# Mutating an antibody Fv against a MerR family transcriptional regulator

Target, a MerR family transcriptional regulator (possibly a single domain): MKHSPEFNDIIMSLDELISACGQERQWVIELIEENIIEYDVPEREQFTGYQLTTVRRASRLSRDFEASVPAIGLILELLAEVEQLRQLKRQLDMQAPVIEINIEHLK

Starting Fv, with heavy (HC) and light (LC) chains each numbered sequentially: VH: EVQLVQSGAEVKKPGSSVKVSCKASGYTSTLGHLHWVRQAPGQGLEWIGYISRSLGLIKYAQKFQGRVTLTSDKSTSTAYMELSSLRSEDTAVYYCARLLQPRRGMDVWGQGTTVTVSS VL: DIQMTQSPSSLSASVGDRVTITCRASEHINKKLSWYQQKPGKVPKLLIYNADSLEEGVPSRFSGSGSGTDFTLTISSLQPEDVATYYCQHISLSPATFGQGTRLEIK

Backbone model:
Amino acid sequence: MKHSPEFNDIIMSLDELISACGQERQWVIELIEENIIEYDVPEREQFTGYQLTTVRRASRLSRDFEASVPAIGLILELLAEVEQLRQLKRQLDMQAPVIEINIEHLK
Amino acid sequence: EVQLVQSGAEVKKPGSSVKVSCKASGYTSTLGHLHWVRQAPGQGLEWIGYISRSLGLIKYAQKFQGRVTLTSDKSTSTAYMELSSLRSEDTAVYYCARLLQPRRGMDVWGQGTTVTVSS
Amino acid sequence: DIQMTQSPSSLSASVGDRVTITCRASEHINKKLSWYQQKPGKVPKLLIYNADSLEEGVPSRFSGSGSGTDFTLTISSLQPEDVATYYCQHISLSPATFGQGTRLEIK
Repeated sequence: MKHSPEFNDIIMSLDELISACGQERQWVIELIEENIIEYDVPEREQFTGYQLTTVRRASRLSRDFEASVPAIGLILELLAEVEQLRQLKRQLDMQAPVIEINIEHLK
Repeated sequence: EVQLVQSGAEVKKPGSSVKVSCKASGYTSTLGHLHWVRQAPGQGLEWIGYISRSLGLIKYAQKFQGRVTLTSDKSTSTAYMELSSLRSEDTAVYYCARLLQPRRGMDVWGQGTTVTVSS
Repeated sequence: DIQMTQSPSSLSASVGDRVTITCRASEHINKKLSWYQQKPGKVPKLLIYNADSLEEGVPSRFSGSGSGTDFTLTISSLQPEDVATYYCQHISLSPATFGQGTRLEIK
């Protein structure tokens, strides 16, 4: 998901983010502490709708798996690594025809 | 660019207290998330505490609990660290440092304030 | 408070050498670790954040790795200007403890 469209839509303070997601303040602060969400406008300590989307993902994981915030952080990090590996695999598959021709000649 | 400018050097007697200031300036002039760190002569970096107005948090290292007070003044963009019951072991350079993003380290440091505790 | 233990406490190497400094956390801290360089008489300078992300303006010979409890700072080819003391730090909203430091010298 590209982040660019969300920077044009809504910018929120921490209090506005908490209100929009309906979560406990302490729980949202734990998301910040665990690096699950971050400021989009750090100079003003402000968030965009992208971060609200992440809070909602975290909330679903908390509900569905009874996962702690540290566990949610690990889950989201691993999912990002899986996506990165899937993208790399797609790039390698697109390059294969030239390499395969050379390998057949040598083998 | 954000700059952190600290108050000048202090010489203190044992048993007294010191209050070091840290003023944020630059494009935003917000204090953000401020950490206080000290370094005794020939020693390593030692974390003292943390203050954030936006999060409503003040935290102290256990070693300093009861002797340190962190405050800030929004109108002047200035944070303060007060350390009481000073001892010779408190002789150090005291730094304020800003954490801009939780995922990043302390990327803006004040110039340091030398506090000397001697009789 | 989380304890951070660096190894070695001091080290001497030649220009061009590969240098490795380690840091161990007393408990699991995910990737919430930063590395700093402090030259004599100077304020600390951030090198690496989030365990393995290079701060802007830091030479590419510096790299970081690790997650959980064991972390490594590597200098791929030591330069004369790299003489400094290096600190790891568990960075969090609380607590934010430092390792004891590793003093690096050139032979």

All structures and binding effects here are model predictions, and experiments might show something different.

## Candidate 1: HC Q101M

Gln101 in CDR-H3 hydrogen-bonds to the backbone of target Tyr39 and packs against Tyr39 and Pro42. Methionine is expected to make little difference, so the starting design remains the running best. It keeps the packing and adds target Glu38, which may offset the lost hydrogen bond.

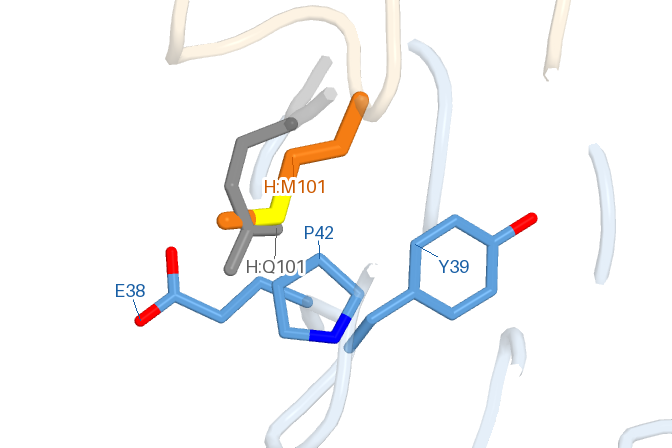
HC Q101M beside target Glu38, Tyr39 and Pro42, with the old side chain gray, the new one orange and target residues blue. Throughout, dashed lines are the polar contacts of just the one model drawn; the description keeps to bonds found in a majority of the models.

## Candidate 2: HC L55A

Leu55 in CDR-H2 rests on target Ile29, while its backbone hydrogen-bonds to Arg25 in the same helix. Trimming it to alanine is expected to hurt badly, and the mutation is dropped. The complex can no longer be modelled with confidence, perhaps because a methyl group covers too little of this hydrophobic surface.

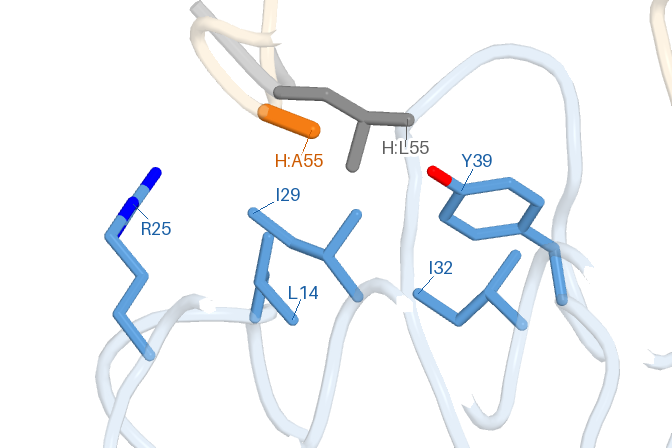
HC L55A with target Arg25, Ile29, Ile32 and Tyr39.

## Candidate 3: HC P102A

Pro102 in CDR-H3 sits against target Ile32 and Tyr39. Alanine is expected to hurt severely and is not kept. No reliable binding pose emerges. The proline ring plausibly both supplies nonpolar contact and holds the loop in shape.

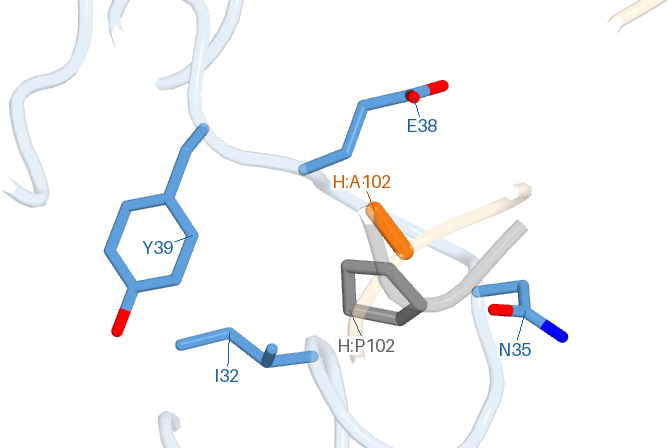
HC P102A with target Ile32, Asn35, Glu38 and Tyr39.

## Candidate 4: HC L100F

Leu100 in CDR-H3 packs against target Pro42. With phenylalanine, predicted binding holds steady, so leucine stays. The ring reaches target Glu43 too, and HC Tyr27 and Ser29 also engage that residue. However, HC His33 loses its hydrogen bond to target Tyr39 and HC Pro102 its packing there, so gains and losses may cancel.

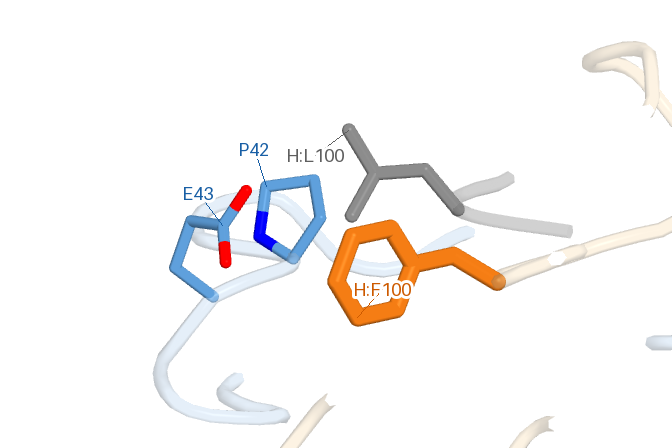
HC L100F next to target Pro42 and Glu43.

## Candidate 5: LC L93M

Leu93 in CDR-L3 lies against target Glu33. Methionine is expected to neither help nor hurt, leaving the running best unchanged. It makes the same contact, as one might expect from a similarly sized hydrophobic side chain.

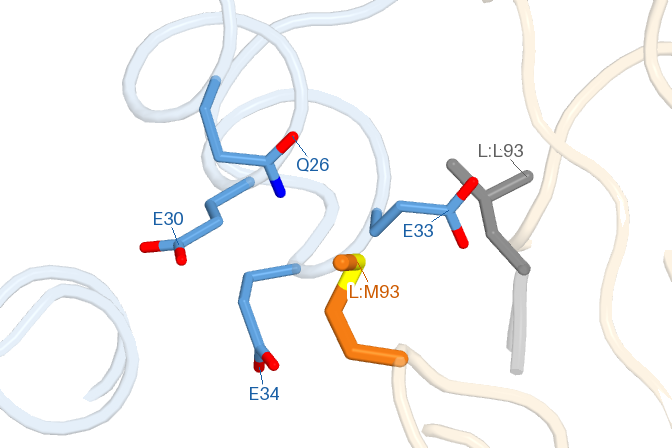
LC L93M near target Glu30, Glu33 and Glu34, with the old binder overlaid on the new pose.

## Candidate 6: HC T28P

Thr28 in CDR-H1 touches target Glu43. The predicted effect of proline is negligible, and it is not adopted. Proline still packs on Glu43, suggesting that this contact does not need a hydroxyl.

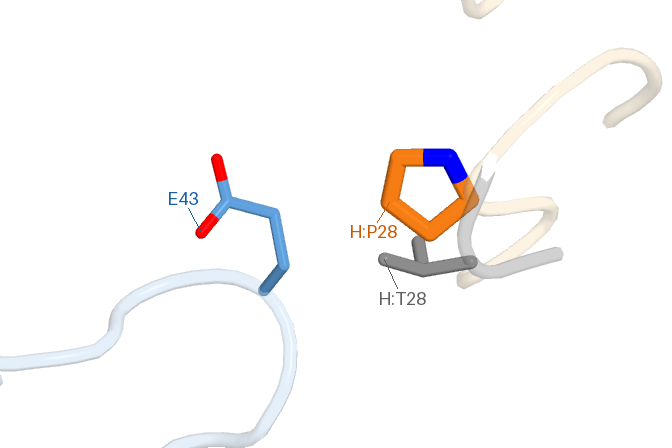
HC T28P beside target Glu43.

## Candidate 7: LC S92N

Ser92 in CDR-L3 hydrogen-bonds to target Glu33. Asparagine is expected to leave binding about the same, so serine stays. Simple packing on Glu33 replaces the hydrogen bond, which therefore looks dispensable.

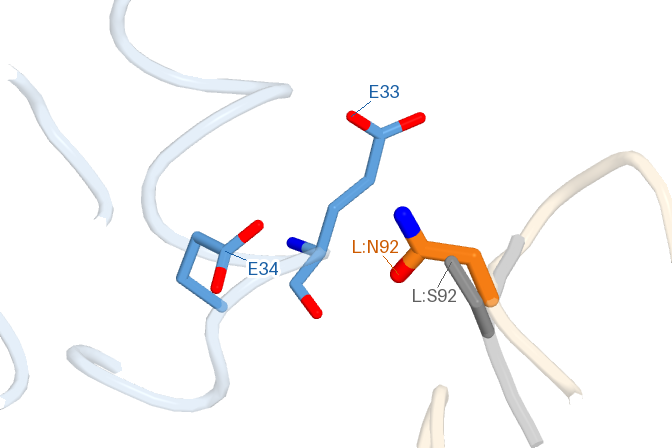
LC S92N with target Glu33 and Glu34.

## Candidate 8: HC H33T

His33 in CDR-H1 hydrogen-bonds to target Tyr39 and Glu45 and also packs on Tyr39. Threonine is expected to help, and this becomes the running best. Thr33 only grazes Glu45, while HC Gln101 picks up packing on target Glu38. Losing hydrogen bonds hardly explains a gain, but the smaller residue may let the surrounding loops settle better.

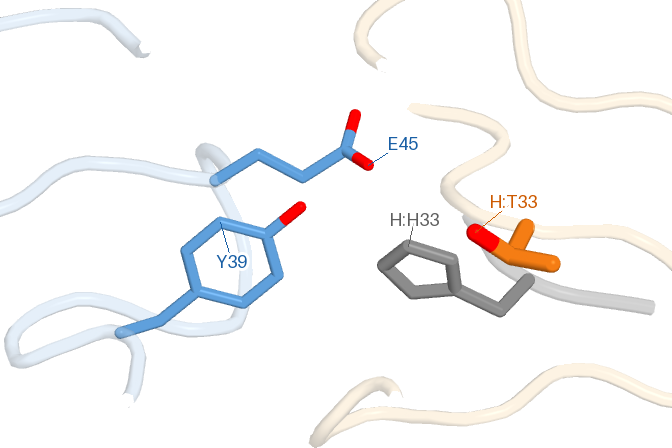
HC H33T with target Tyr39 and Glu45.

## Candidate 9: HC S54R

Ser54 in CDR-H2 hydrogen-bonds to target Glu45 and, through its backbone, to Arg25. Arginine is expected to hurt a great deal and is discarded. The model finds no convincing pose. A positive charge near Glu45 sounds attractive, but arginine is probably too bulky here and might also repel Arg25.

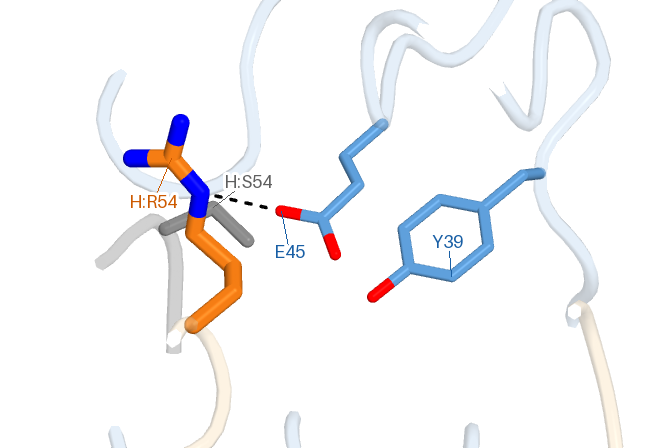
HC S54R with target Tyr39 and Glu45.

## Candidate 10: LC P95T

Pro95 in CDR-L3 has no lasting contact with the target. Changing it to threonine is expected to help, so the running best now carries HC H33T and LC P95T. Thr95 also stays clear of the target, and the contacts offer no explanation. An indirect effect on loop shape is possible.

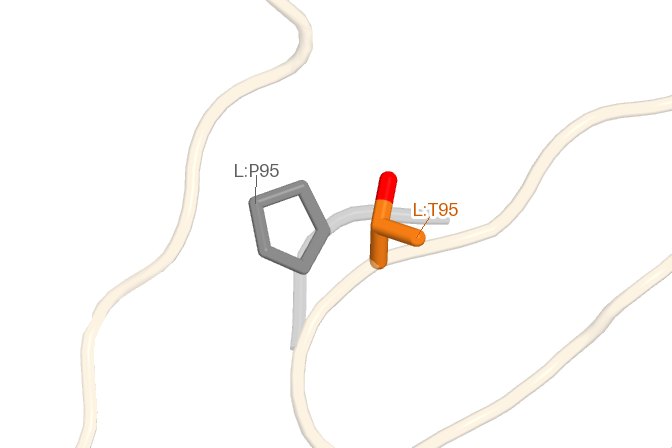
LC P95T, with no target residue near enough to show.

## Candidate 11: HC G32Y/R98K/R103W/R104Q

In CDR-H1, Gly32 brushes target Glu45. In CDR-H3, Arg98 hydrogen-bonds to the backbone of target Pro42 and Glu43, Arg103 packs on Asn35, and Arg104 forms a salt bridge with Glu38. Together, the mutations are expected to hurt heavily, and none is kept.

Tyr32 packs on target Arg44 and Glu45, Lys98 pairs with Glu45, and Trp103 covers Ile32, Glu33 and Asn35. However, Gln104 gives up the salt bridge, and HC Thr30 loses its hold on target Glu43, Arg44 and Glu45. Those losses may outweigh the new contacts, though no single mutation can be blamed.

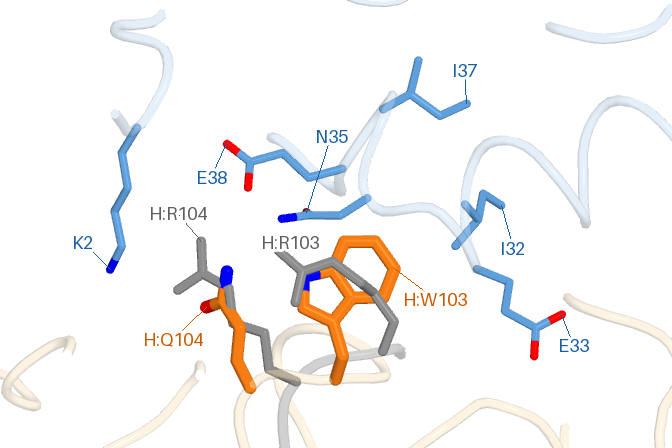
HC R103W/R104Q with target Ile32, Glu33, Asn35 and Glu38.

## Candidate 12: HC T28K/R98K/L100F/R103L

On the binder, Thr28 now only skims target Glu43 and Arg44. Arg98 bonds to the backbone of target Pro42 and Glu43, Leu100 packs on Pro42, and Arg103 on Asn35. This set is also expected to hurt sharply and is rejected. Its pose is too uncertain to read contacts from. L100F was neutral earlier, and R98K recurs from candidate 11, making it a suspect but not a proven cause.

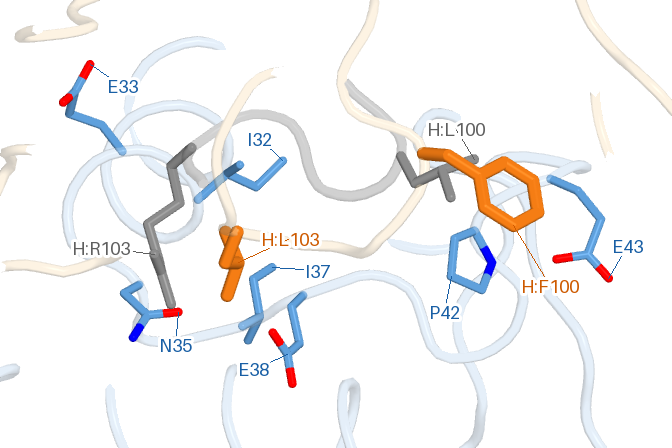
HC L100F/R103L overlaid on the earlier design's pose, near target Asn35, Glu38, Pro42 and Glu43.

## Candidate 13: HC R53P

Arg53 in CDR-H2 makes no steady contact with the target. No real change in binding is expected from proline, and the running best stands. Pro53 is equally uninvolved. HC Thr30 loses its backbone-to-backbone hydrogen bond with target Glu43, apparently at little cost.

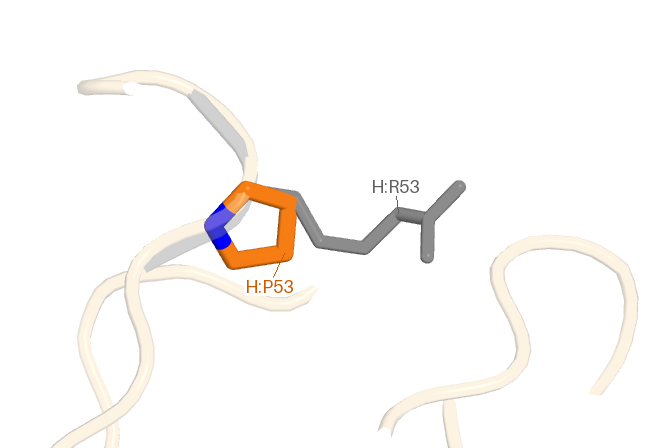
HC R53P, with no target residue close enough to appear.

## Candidate 14: LC L93N

In the running best, Leu93 packs on target Glu33 and hydrogen-bonds to it through its own backbone. Asparagine is expected to hurt greatly, so leucine stays. Asn93 still touches Glu33 but loses the hydrogen bond. Farther away, HC Thr30 and Arg98 lose contacts along target Pro42 to Arg44, although HC Arg103 gains a salt bridge with Glu38. Since methionine was tolerated, this position probably needs a sizeable hydrophobic side chain.

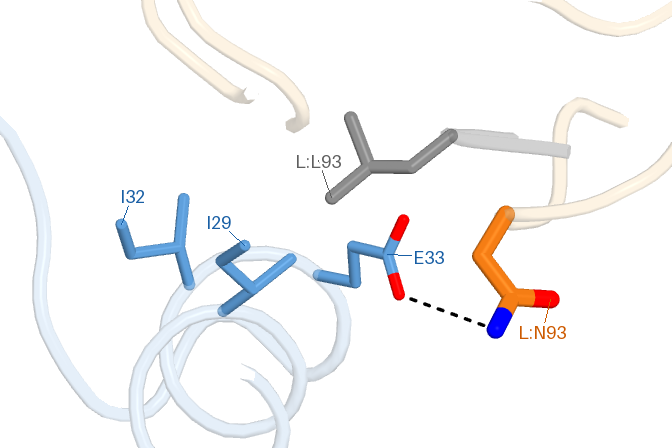
LC L93N with target Ile29, Ile32 and Glu33.

## Candidate 15: HC R103N

Arg103 in CDR-H3 leans on target Asn35. Swapping in asparagine is predicted to be neutral and is not carried forward. Asn103 hydrogen-bonds to target Asn35 and the backbone of Ile32, and packs on Glu33. These contacts seem to substitute adequately, so the positive charge appears optional.

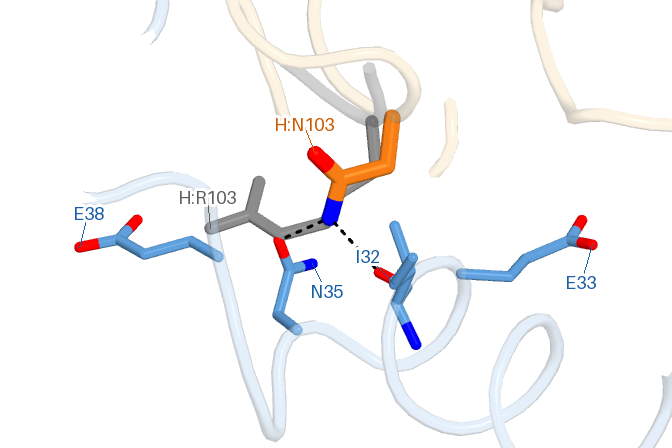
HC R103N with target Ile32, Glu33, Asn35 and Glu38.

## Candidate 16: LC E56S

Glu56 in CDR-L2 does not consistently touch the target. With serine, expected binding is essentially unchanged, and glutamate stays. Ser56 makes no steady contact either. The backbone-to-backbone bond between HC Thr30 and target Glu43 again disappears without evident penalty.

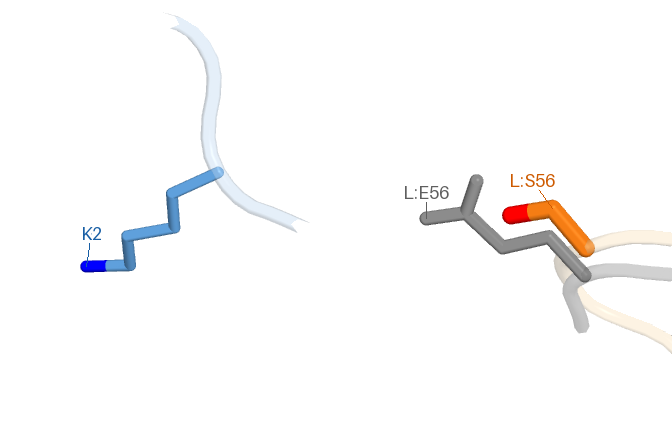
LC E56S with target Lys2.

## Candidate 17: HC T30K/G32H/L34I and LC N30S

In CDR-H1, Thr30 hydrogen-bonds to target Glu45 and the backbone of Glu43 and packs on Arg44, while Gly32 scarcely reaches Glu45. HC Leu34 and LC Asn30 (CDR-L1) have no steady target contacts. The combination is expected to help and becomes the running best.

Lys30 forms a salt bridge with target Glu45 and packs on Arg44 and Glu45. His32 hydrogen-bonds to the backbone of Glu43 and packs on Glu43 and Glu45. HC Ile34 and LC Ser30 stay off the target, and HC Arg98 loses its bonds to the target backbone. A better match to this acidic stretch is the likely reason, but the credit belongs to the whole set.

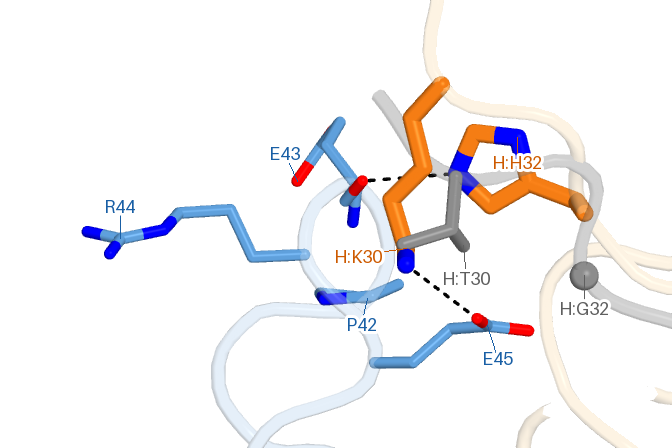
HC T30K/G32H with target Pro42, Glu43, Arg44 and Glu45.

## What the predictions favor against this target

The best design overall is candidate 17, carrying HC T30K/G32H/H33T/L34I and LC N30S/P95T. It is predicted to bind far better than the start, with a confidently modelled interface.

Final sequence: VH: EVQLVQSGAEVKKPGSSVKVSCKASGYTSKLHTIHWVRQAPGQGLEWIGYISRSLGLIKYAQKFQGRVTLTSDKSTSTAYMELSSLRSEDTAVYYCARLLQPRRGMDVWGQGTTVTVSS VL: DIQMTQSPSSLSASVGDRVTITCRASEHISKKLSWYQQKPGKVPKLLIYNADSLEEGVPSRFSGSGSGTDFTLTISSLQPEDVATYYCQHISLSTATFGQGTRLEIK

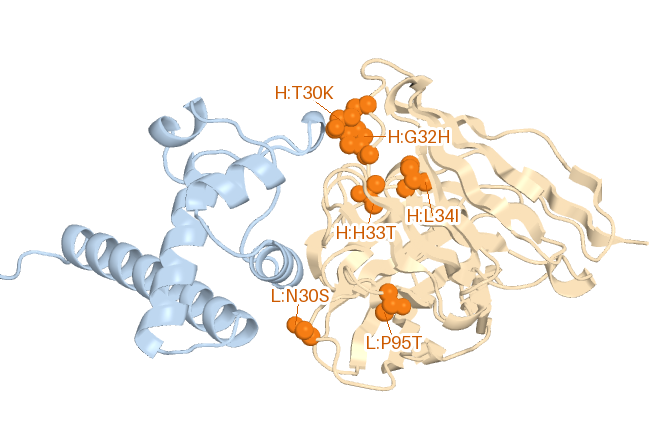
The final complex, with the target pale blue, the binder pale orange and side chains that differ from the start as orange spheres.

The predictions favor hydrophobic cover for target Ile29, Ile32, Tyr39 and Pro42. Keep proline at HC 102, leucine or phenylalanine at HC 100, and leucine or methionine at LC 93. Keep HC Leu55 too, although HC Leu57 supplies the Ile29 packing in the final model. HC Gln101 bonds to the backbone of target Tyr39, but methionine does about as well.

The target's acidic residues are met by positive or polar partners: HC Lys30 and His32 along Glu43 to Glu45, HC Arg104 at Glu38, and LC Lys32 at Glu33 and Glu34. None of these was tested alone. Small polar residues suit HC 54, where serine bonds to target Arg25, Tyr39 and Glu45, and HC 33, where threonine is favored over histidine. Threonine is also preferred at LC 95, away from the target.

Avoid alanine at HC 55 or 102, arginine at HC 54 and asparagine at LC 93, and treat both combinations containing HC R98K with caution. Extra contacts alone do not guarantee better predicted binding.